Sequence changes in a minibinder against Rpb4

The target was DNA-directed RNA polymerase II subunit Rpb4 from Schizosaccharomyces pombe.

Target sequence: MPRAIFEEDAAQLKLGPEFENEDMLTVSEAKILIETVLAQRARETNGEIPMTDVMKKTVAYFNVFARFKTAEATYACERILGNRFHKFERAQLGTLCCEDAEEARTLIPSLANKIDDQNLQGILDELSTLRKFQD

Starting binder sequence: GLEELLKEAPKLYKESKSPREKRIASTVAIITSVMMAQGSDEAKDIFKGLKEFFGESNKEIFDKLEKAFN

Folding the sequences together gives this model.
């Protein structure tokens, strides 16, 4: 059985059936894919992965800025965001995890006139709680 | 640089017919947003790293993104 068929999904940015219709990724989801690519390469090289300096920096970047550490946490993030935003805004909100609505509107100008500050703050508070109490 | 990439990546996202290319363009756009918000000076190395991880299977979209970045 060709092993490469089952593992090419990570190189093609696939996250499994529940994410197959999503064409946008948060930084946390991109980190999961990078880790899957590394695991695939480790199997192909019997545990040795030659890493260039830029690959090492990229992994370090995602380890710092991936706000959600597990696939379960990223699913919960998607549920909190729901379908109220454009796909692009959803990925930005799930990646930036702003502390308040003013910061979110500054970084994501397209949110203007789409949602009031109280509702936006409520979403941001839920994301903050998820981030802080994830395992 | 980053300003040009932030303009071009969403455009390539909307223009692409490939879900894979859309995912790459959107991922680059999101990461660019984060780097601009945080004032990062490592953007060149992070872009090169994404090419190392995903570029061989996605050469066409990375060529377009790299043109915009440079």
């Amino acid at each position: 059985m060709p092993r490469a068929i089952f593992e090419e999904d990570a190189a093609q940015l696939k996250l499994g059936p529940e994410f197959e219709n999503e064409d946008m990724l948060t930084v946390s989801e991109a980190k999961i894919l990078i880790e899957t690519v590394l695991a695939q390469r480790a199997r192909e090289t019997n545990g040795e992965i030659p890493m260039t300096d830029v690959m090492k920096k990229t992994v370090a970047y995602f380890n710092v800025f991936a706000r959600f550490k597990t696939a379960e946490a990223t699913y919960a993030c998607e549920r909190i965001l729901g379908n109220r935003f454009h796909k692009f805004e959803r990925a930005q909100l799930g990646t930036l995890c702003c502390e308040d609505a003013e910061e979110a509107r500054t970084l994501i100008p397209s949110l203007a006139n789409k949602i009031d500050d109280q509702n936006l703050q409520g979403i941001l508070d839920e994301l903050s709680t998820l981030r802080k109490f994830q395992d | 640089g980053l300003e040009e990439l932030l303009k071009e990546a969403p455009k390539l996202y909307k223009e692409s017919k490939s879900p894979r290319e859309k995912r790459i363009a959107s991922t680059v756009a999101i990461i660019t947003s984060v780097m601009m918000a945080q004032g990062s000076d490592e953007a060149k190395d992070i872009f090169k790293g994404l090419k190392e991880f995903f570029g061989e299977s996605n050469k066409e979209i990375f060529d377009k993104l790299e043109k915009a970045f440079n």

All structures here were computed, so every effect on binding is a prediction, not a measurement.

The first mutant made the changes p.Arg23Ala and p.Ser33Thr in the starting binder, which served as the reference, the best design so far. Binder Arg23 had lain against target Leu13 and Asp23 and hydrogen-bonded to the backbone of Leu13 and Glu22, while Ser33 had grazed target Gln92. The predicted verdict was inconsequential. The mutant could not be placed reliably on the target, so its contacts offered no explanation.

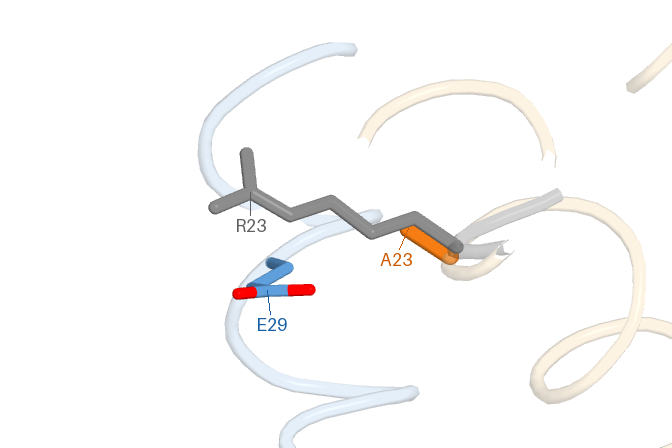
The p.Arg23Ala change near target Glu29, with the old side chain overlaid in gray, the new one in orange and the target in blue. These views use one predicted model apiece and draw its polar contacts as dashes; the text counts only contacts that most of the models share.

The next mutant combined p.Arg23Leu, p.Ile24Arg and p.Ser26Trp in the binder's second helix. Ile24, like Arg23, had touched target Leu13, and Ser26 had touched target Met24. For this binder, the set was computed to be binding-neutral. Where the new side chains sat was uncertain, and the reference stayed.

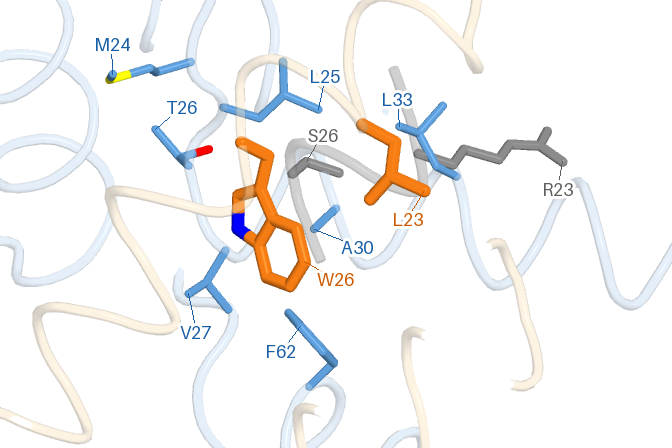
The p.Ser26Trp and p.Arg23Leu changes, with target Met24, Leu25 and Leu33.

Another mutant paired p.Tyr13Ile with p.Arg23Ala. Tyr13, in the binder's first helix, had hydrogen-bonded to target Asp23 and rested against it and Met24. Carrying both changes, the binder was predicted to bind like the reference, which was retained. No dependable arrangement emerged, but the result suggested that the hydrogen bonds of these two side chains had contributed little.

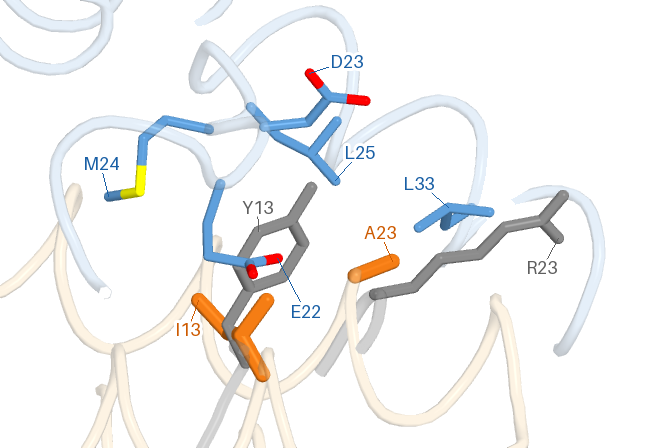
The p.Arg23Ala and p.Tyr13Ile changes, with target Glu22, Asp23 and Met24.

The changes p.Arg23His, p.Ser26Asn and p.Ile31Arg came together. Binder Arg23 and Ser26 had faced the target loop around Asp23 and Met24, and Ile31 had leaned on target Tyr61 and Phe62. Modeled binding worsened, and the placement was unreliable. A charge beside that aromatic patch may have been costly, although its effect was not isolated.

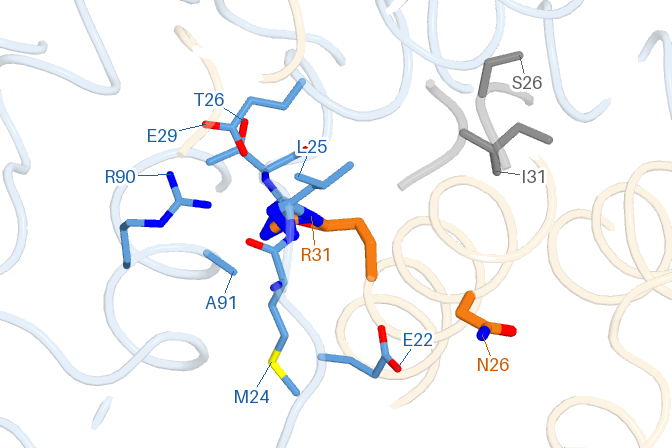
The p.Ile31Arg and p.Ser26Asn changes, with target Met24, Glu29 and Arg90.

Next, p.Tyr13Ile and p.Ile24Val shortened the binder side chains that had met target Asp23 and Met24, and target Leu13, respectively. The computed effect was inconsequential, and neither change was kept. The model again left the new contacts unresolved.

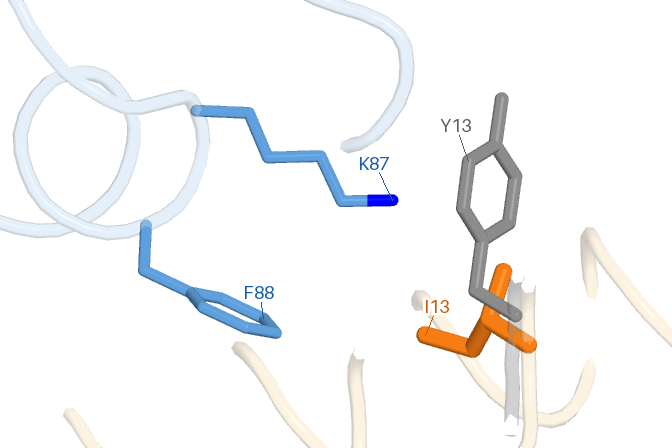
The p.Tyr13Ile change, with target Lys87 and Phe88.

The following mutant carried p.Ser26Met and p.Phe54Met. Binder Ser26 had touched target Met24, and Phe54, in the third helix, had covered target Leu13 and Ile34. The pair was predicted to hinder binding. Without a trustworthy structure, added bulk at position 26 and the lost ring at 54 both remained possible causes.

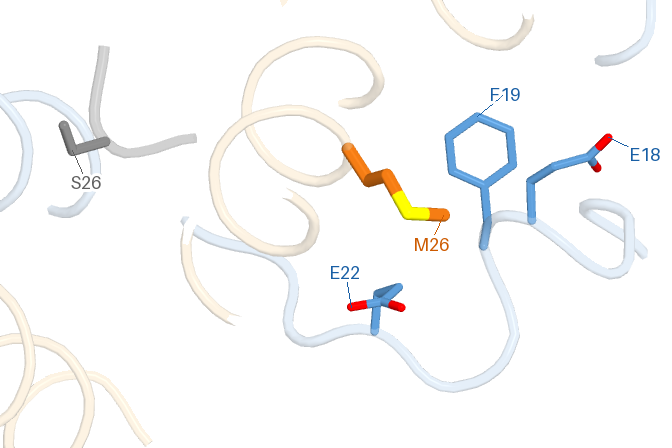
The p.Ser26Met change, with target Glu18, Phe19 and Glu22.

With p.Arg23Asn and p.Gln38Ile, the binder exchanged the arginine that had reached the target backbone and a glutamine that had rested on target Phe65. It was predicted to bind probably less well than the reference. Its position on the target was too uncertain to suggest why.

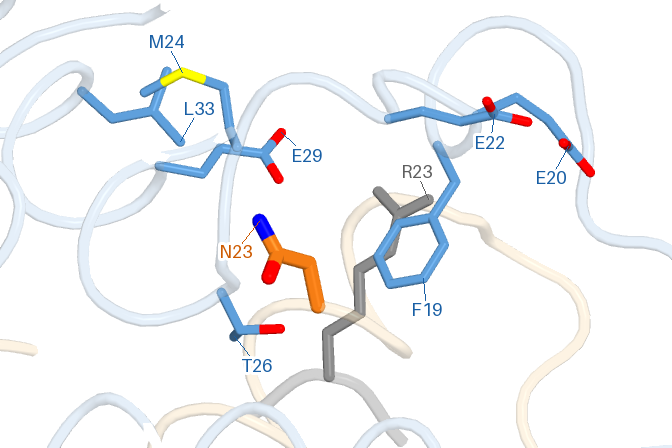
The p.Arg23Asn change, with target Phe19, Glu22 and Leu33.

Three aromatic residues entered through p.Gln38Phe, p.Ile46Trp and p.Glu52Tyr. Binder Gln38 had met target Phe65, Ile46 had met target Lys57 and Tyr61, and Glu52 had touched target Met55 while its backbone hydrogen-bonded to target Arg41. Predicted binding worsened. The rings may have been too bulky for this helical surface, but no reliable model showed it.

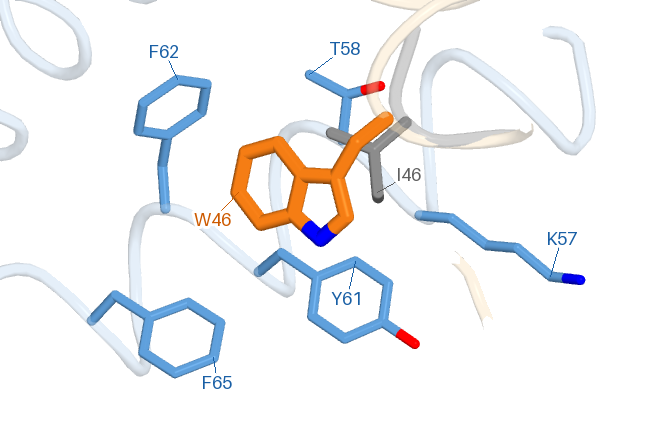
The p.Ile46Trp change, with target Lys57, Tyr61 and Phe65.

The next mutant joined p.Ala37Lys to p.Phe53Ile. Binder Ala37 had touched target Leu107, and Phe53 had sat among target Ile34, Val37, Leu38, Met55, Thr58 and Val59. The predicted verdict was strongly beneficial, and this mutant became the reference. Ile53 kept target Ile34, Leu38, Met55 and Thr58 as neighbors, along with a backbone hydrogen bond to Arg41, whereas Lys37 had no consistent partner in this model. Binder Arg23, Ser26 and Thr27 gained contacts with target Leu33, Leu25 and Ala30, respectively. A smaller hydrophobic residue in the pocket may have let the second helix settle better, though the two changes were not separated here.

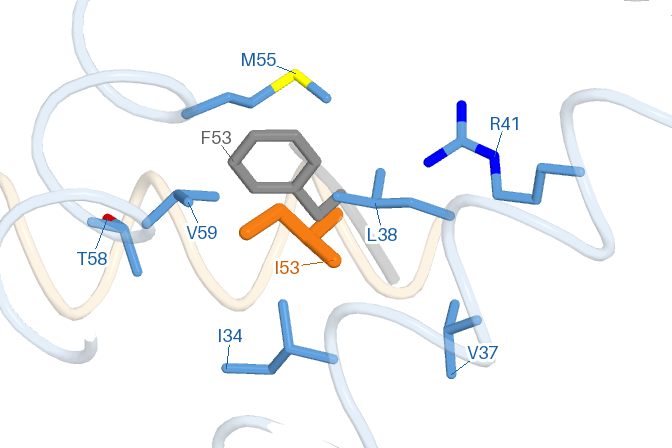
The p.Phe53Ile change, with target Ile34, Leu38, Met55 and Thr58.

Onto that design went p.Pro10Leu, p.Tyr13Met and p.Gln38Lys. Binder Pro10 had touched target Phe19, Tyr13 the target loop from Glu22 to Met24, and Gln38 target Phe65. The set helped predicted binding and was carried forward. Met13 lay against target Met24, Leu10 brushed it, and Lys38 stayed on target Phe65, while binder Lys22 gained a salt bridge to target Glu22. Replacing proline may have steadied the first helix, and flexible nonpolar side chains plausibly suited Met24, but no single change could be credited.

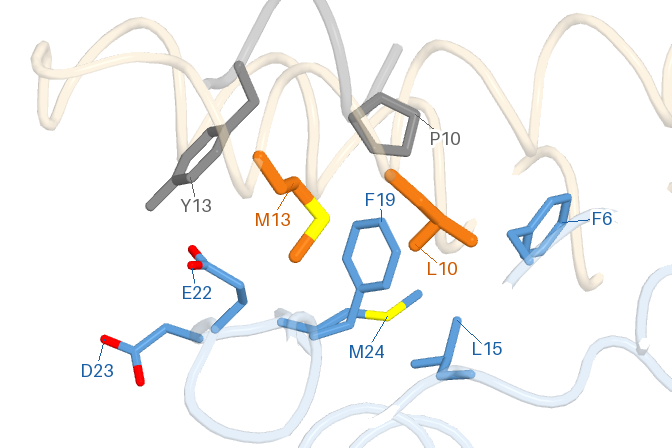
The p.Tyr13Met and p.Pro10Leu changes, with target Phe19, Asp23 and Met24.

In the binder's third helix, p.Asp45His and p.Lys48Phe replaced two neighbors of target Val54. Asp45 had also formed a salt bridge with target Lys57. Carrying them, the binder was expected to bind far worse than the reference. His45 made a hydrogen bond to that lysine, Phe48 hardly reached the valine, and the binder shifted, taking its Ser26 off target Leu25. Losing the charge pair was a likely contributor.

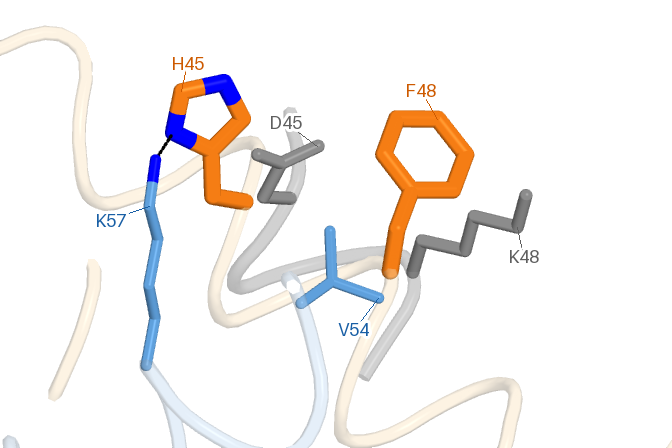
The p.Asp45His and p.Lys48Phe changes, with target Val54 and Lys57.

Then came p.Ser26Phe and p.Thr27Phe. Binder Ser26 had hydrogen-bonded to the backbone of target Leu25, and Thr27 had fitted against target Ala30 and Phe62. Computed binding worsened sharply. Phe26 reached target Thr26, Phe88 and Ala91, and Phe27 added target Ile34, but the binder moved and its Met13 and Ile30 left target Met24. The rings probably crowded a closely fitted region, so the new contacts came at the expense of existing ones.

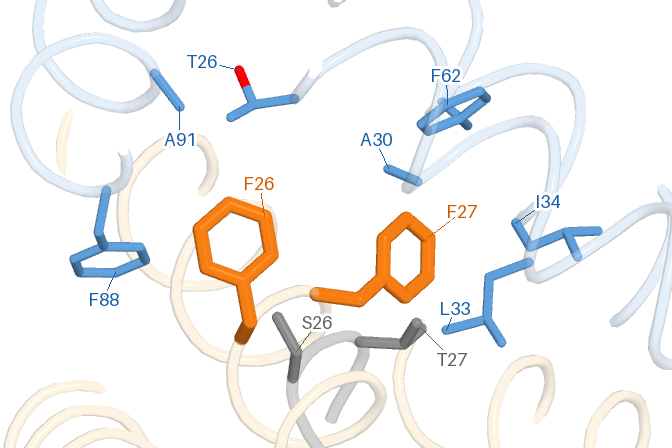
The p.Thr27Phe and p.Ser26Phe changes, with target Ala30, Phe62 and Phe88.

Another mutant carried p.Lys14Asn and p.Glu52Gly. Binder Lys14 had lacked a regular target partner, while Glu52 had touched target Met55 and hydrogen-bonded to target Thr52 and, through its backbone, Arg41. The modeled verdict was beneficial, making this the reference. Asn14 likewise made no lasting contact, and Gly52 kept only the backbone bond. The contacts did not explain the gain.

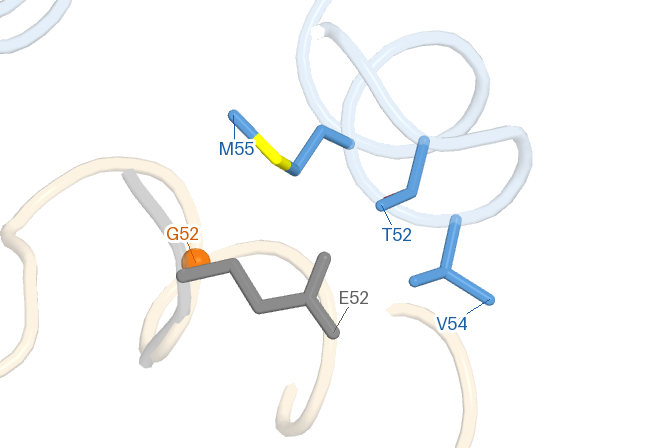
The p.Glu52Gly change, with target Thr52, Val54 and Met55.

The changes p.Ile46Ser and p.Leu50Asn made two third-helix positions polar. Binder Ile46 had lain along target Lys57, Thr58 and Tyr61, and Leu50 against target Thr58 and Phe62. The pair greatly hindered predicted binding, and no convincing complex formed in the model. Small polar side chains presumably could not cover the aromatic face of this target helix as the hydrocarbon ones had.

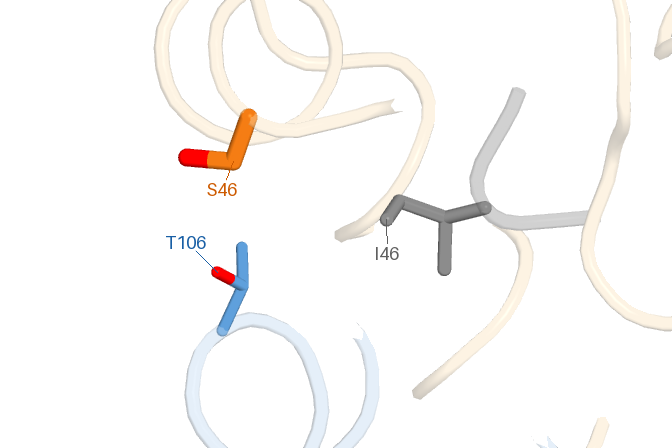
The p.Ile46Ser change, with target Thr106.

Next were p.Arg23Ile and p.Ile46Phe. In the reference, binder Arg23 rested on target Leu33, and Ile46 spanned target Lys57, Thr58 and Tyr61. With these changes, the binder was predicted to bind far worse. Ile23 added target Phe19 and Glu20, but Phe46 lost target Lys57 and a backbone hydrogen bond to Thr58, and binder Thr27 left target Ala30 and Phe62. The larger ring may have disturbed the fit, though position 23 could have shared the blame.

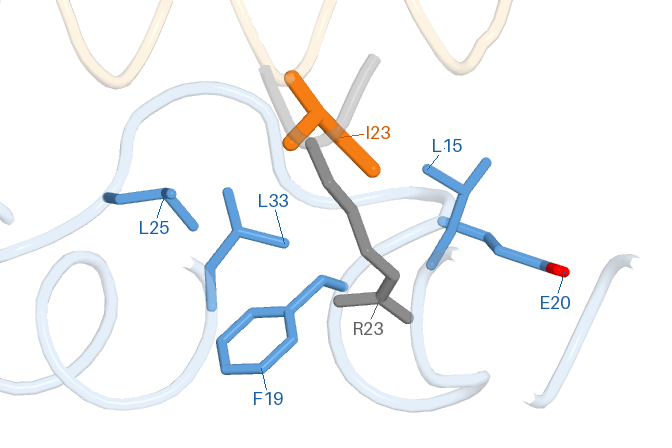
The p.Arg23Ile change, with target Phe19, Glu20 and Leu33.

Two binder glycines were replaced in p.Gly49Asp and p.Gly55Trp. Gly49, in the third helix, had skimmed target Val54, Met55 and Thr58, and Gly55, in the following loop, had just reached target Arg41. Predicted binding fell steeply, and the new side chains could not be located with confidence. Position 49 may have lacked room for a charged group, or the loop may have needed glycine's flexibility.

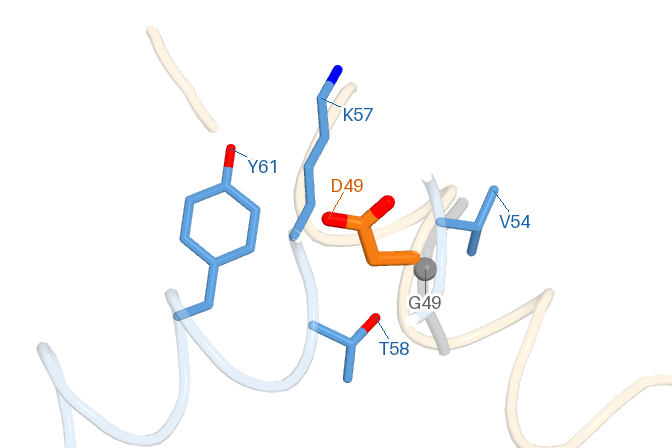
The p.Gly49Asp change, with target Val54, Lys57 and Thr58.

A further mutant combined p.Ser26Tyr, p.Lys37Val and p.Phe54Val. Binder Ser26 had hydrogen-bonded to target Leu25, and Phe54 had covered target Leu33 and Val37. In this reference, binder Lys37 lay along target Leu96 and Leu107 and hydrogen-bonded to the latter's backbone. The computed verdict was strongly detrimental. The structure was uncertain, but crowding at 26 and lost reach at 37 and 54 were all plausible causes.

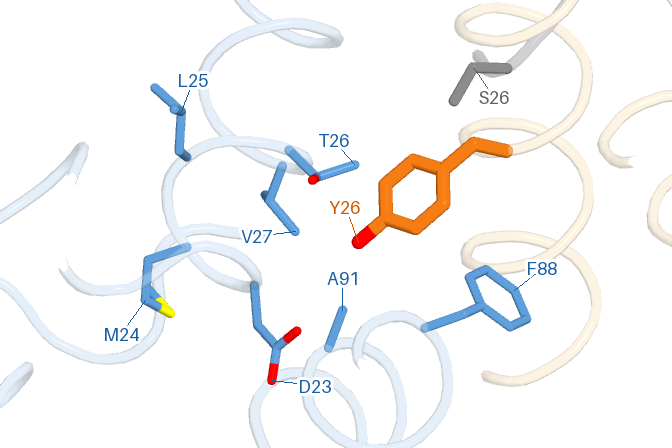
The p.Ser26Tyr change, with target Met24, Leu25 and Phe88.

The changes p.Asn14Lys and p.Lys37Ala restored two starting residues, replacing an asparagine with no stable target contact and the lysine beside target Leu96 and Leu107. For this binder, they were predicted to hinder binding severely. Ala37 still touched both leucines but lost the hydrogen bond. Binder Lys14 met target Glu18 and Phe19, while Leu10 and Ile30 left target Met24. The missing bond, the rearranged first-helix contacts or both may have been responsible.

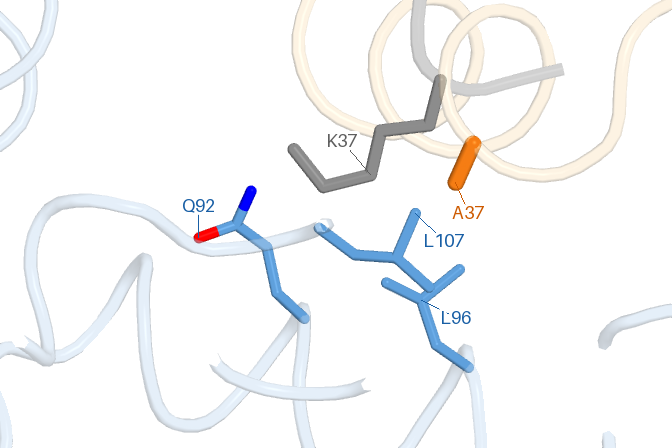
The p.Lys37Ala change, with target Gln92, Leu96 and Leu107.

The best design overall carried p.Pro10Leu, p.Tyr13Met, p.Lys14Asn, p.Ala37Lys, p.Gln38Lys, p.Glu52Gly and p.Phe53Ile. It was predicted to bind far better than the start, with a confidently modeled interface.

Final binder sequence: GLEELLKEALKLMNESKSPREKRIASTVAIITSVMMKKGSDEAKDIFKGLKGIFGESNKEIFDKLEKAFN

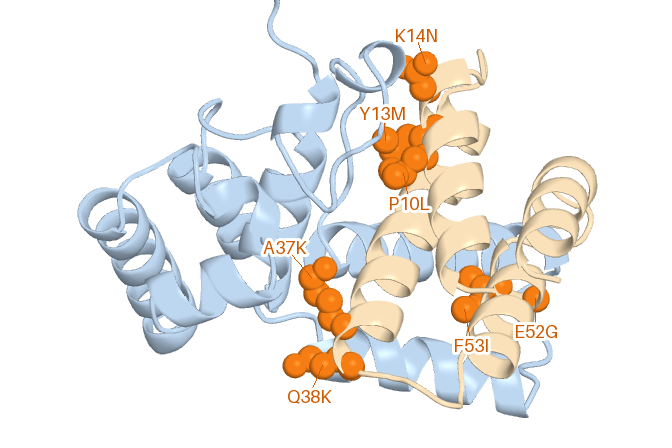
The final complex, with the target in pale blue, the binder in pale orange and side chains that differ from the start as orange spheres.

The predictions favored a binder that laid medium-sized hydrophobic side chains along the target's helices. Binder Ile53 occupied the pocket of target Ile34, Leu38, Met55 and Thr58, with Phe54 alongside on target Leu33 and Val37. Binder Ile31, Val34, Ile46 and Leu50 covered the aromatic strip of target Tyr61, Phe62 and Phe65, and nonpolar Leu10, Met13 and Ile30 gathered around target Met24.

The favored polar anchors were an acid at binder position 45 facing target Lys57, a lysine at 37 reaching the backbone of target Leu107, and a small hydrogen-bonding residue at 26 beside target Leu25. Target Arg41 was met by the binder's backbone at 52 and 53, and glycine sufficed at 52.

Once the binder was well seated, the predictions disfavored aromatic rings at 26, 27 and 46, small polar residues at 46 and 50, and charge or bulk in place of Gly49 and Gly55. Every mutant carried several changes, so these preferences were firmer for the combinations than for any one position.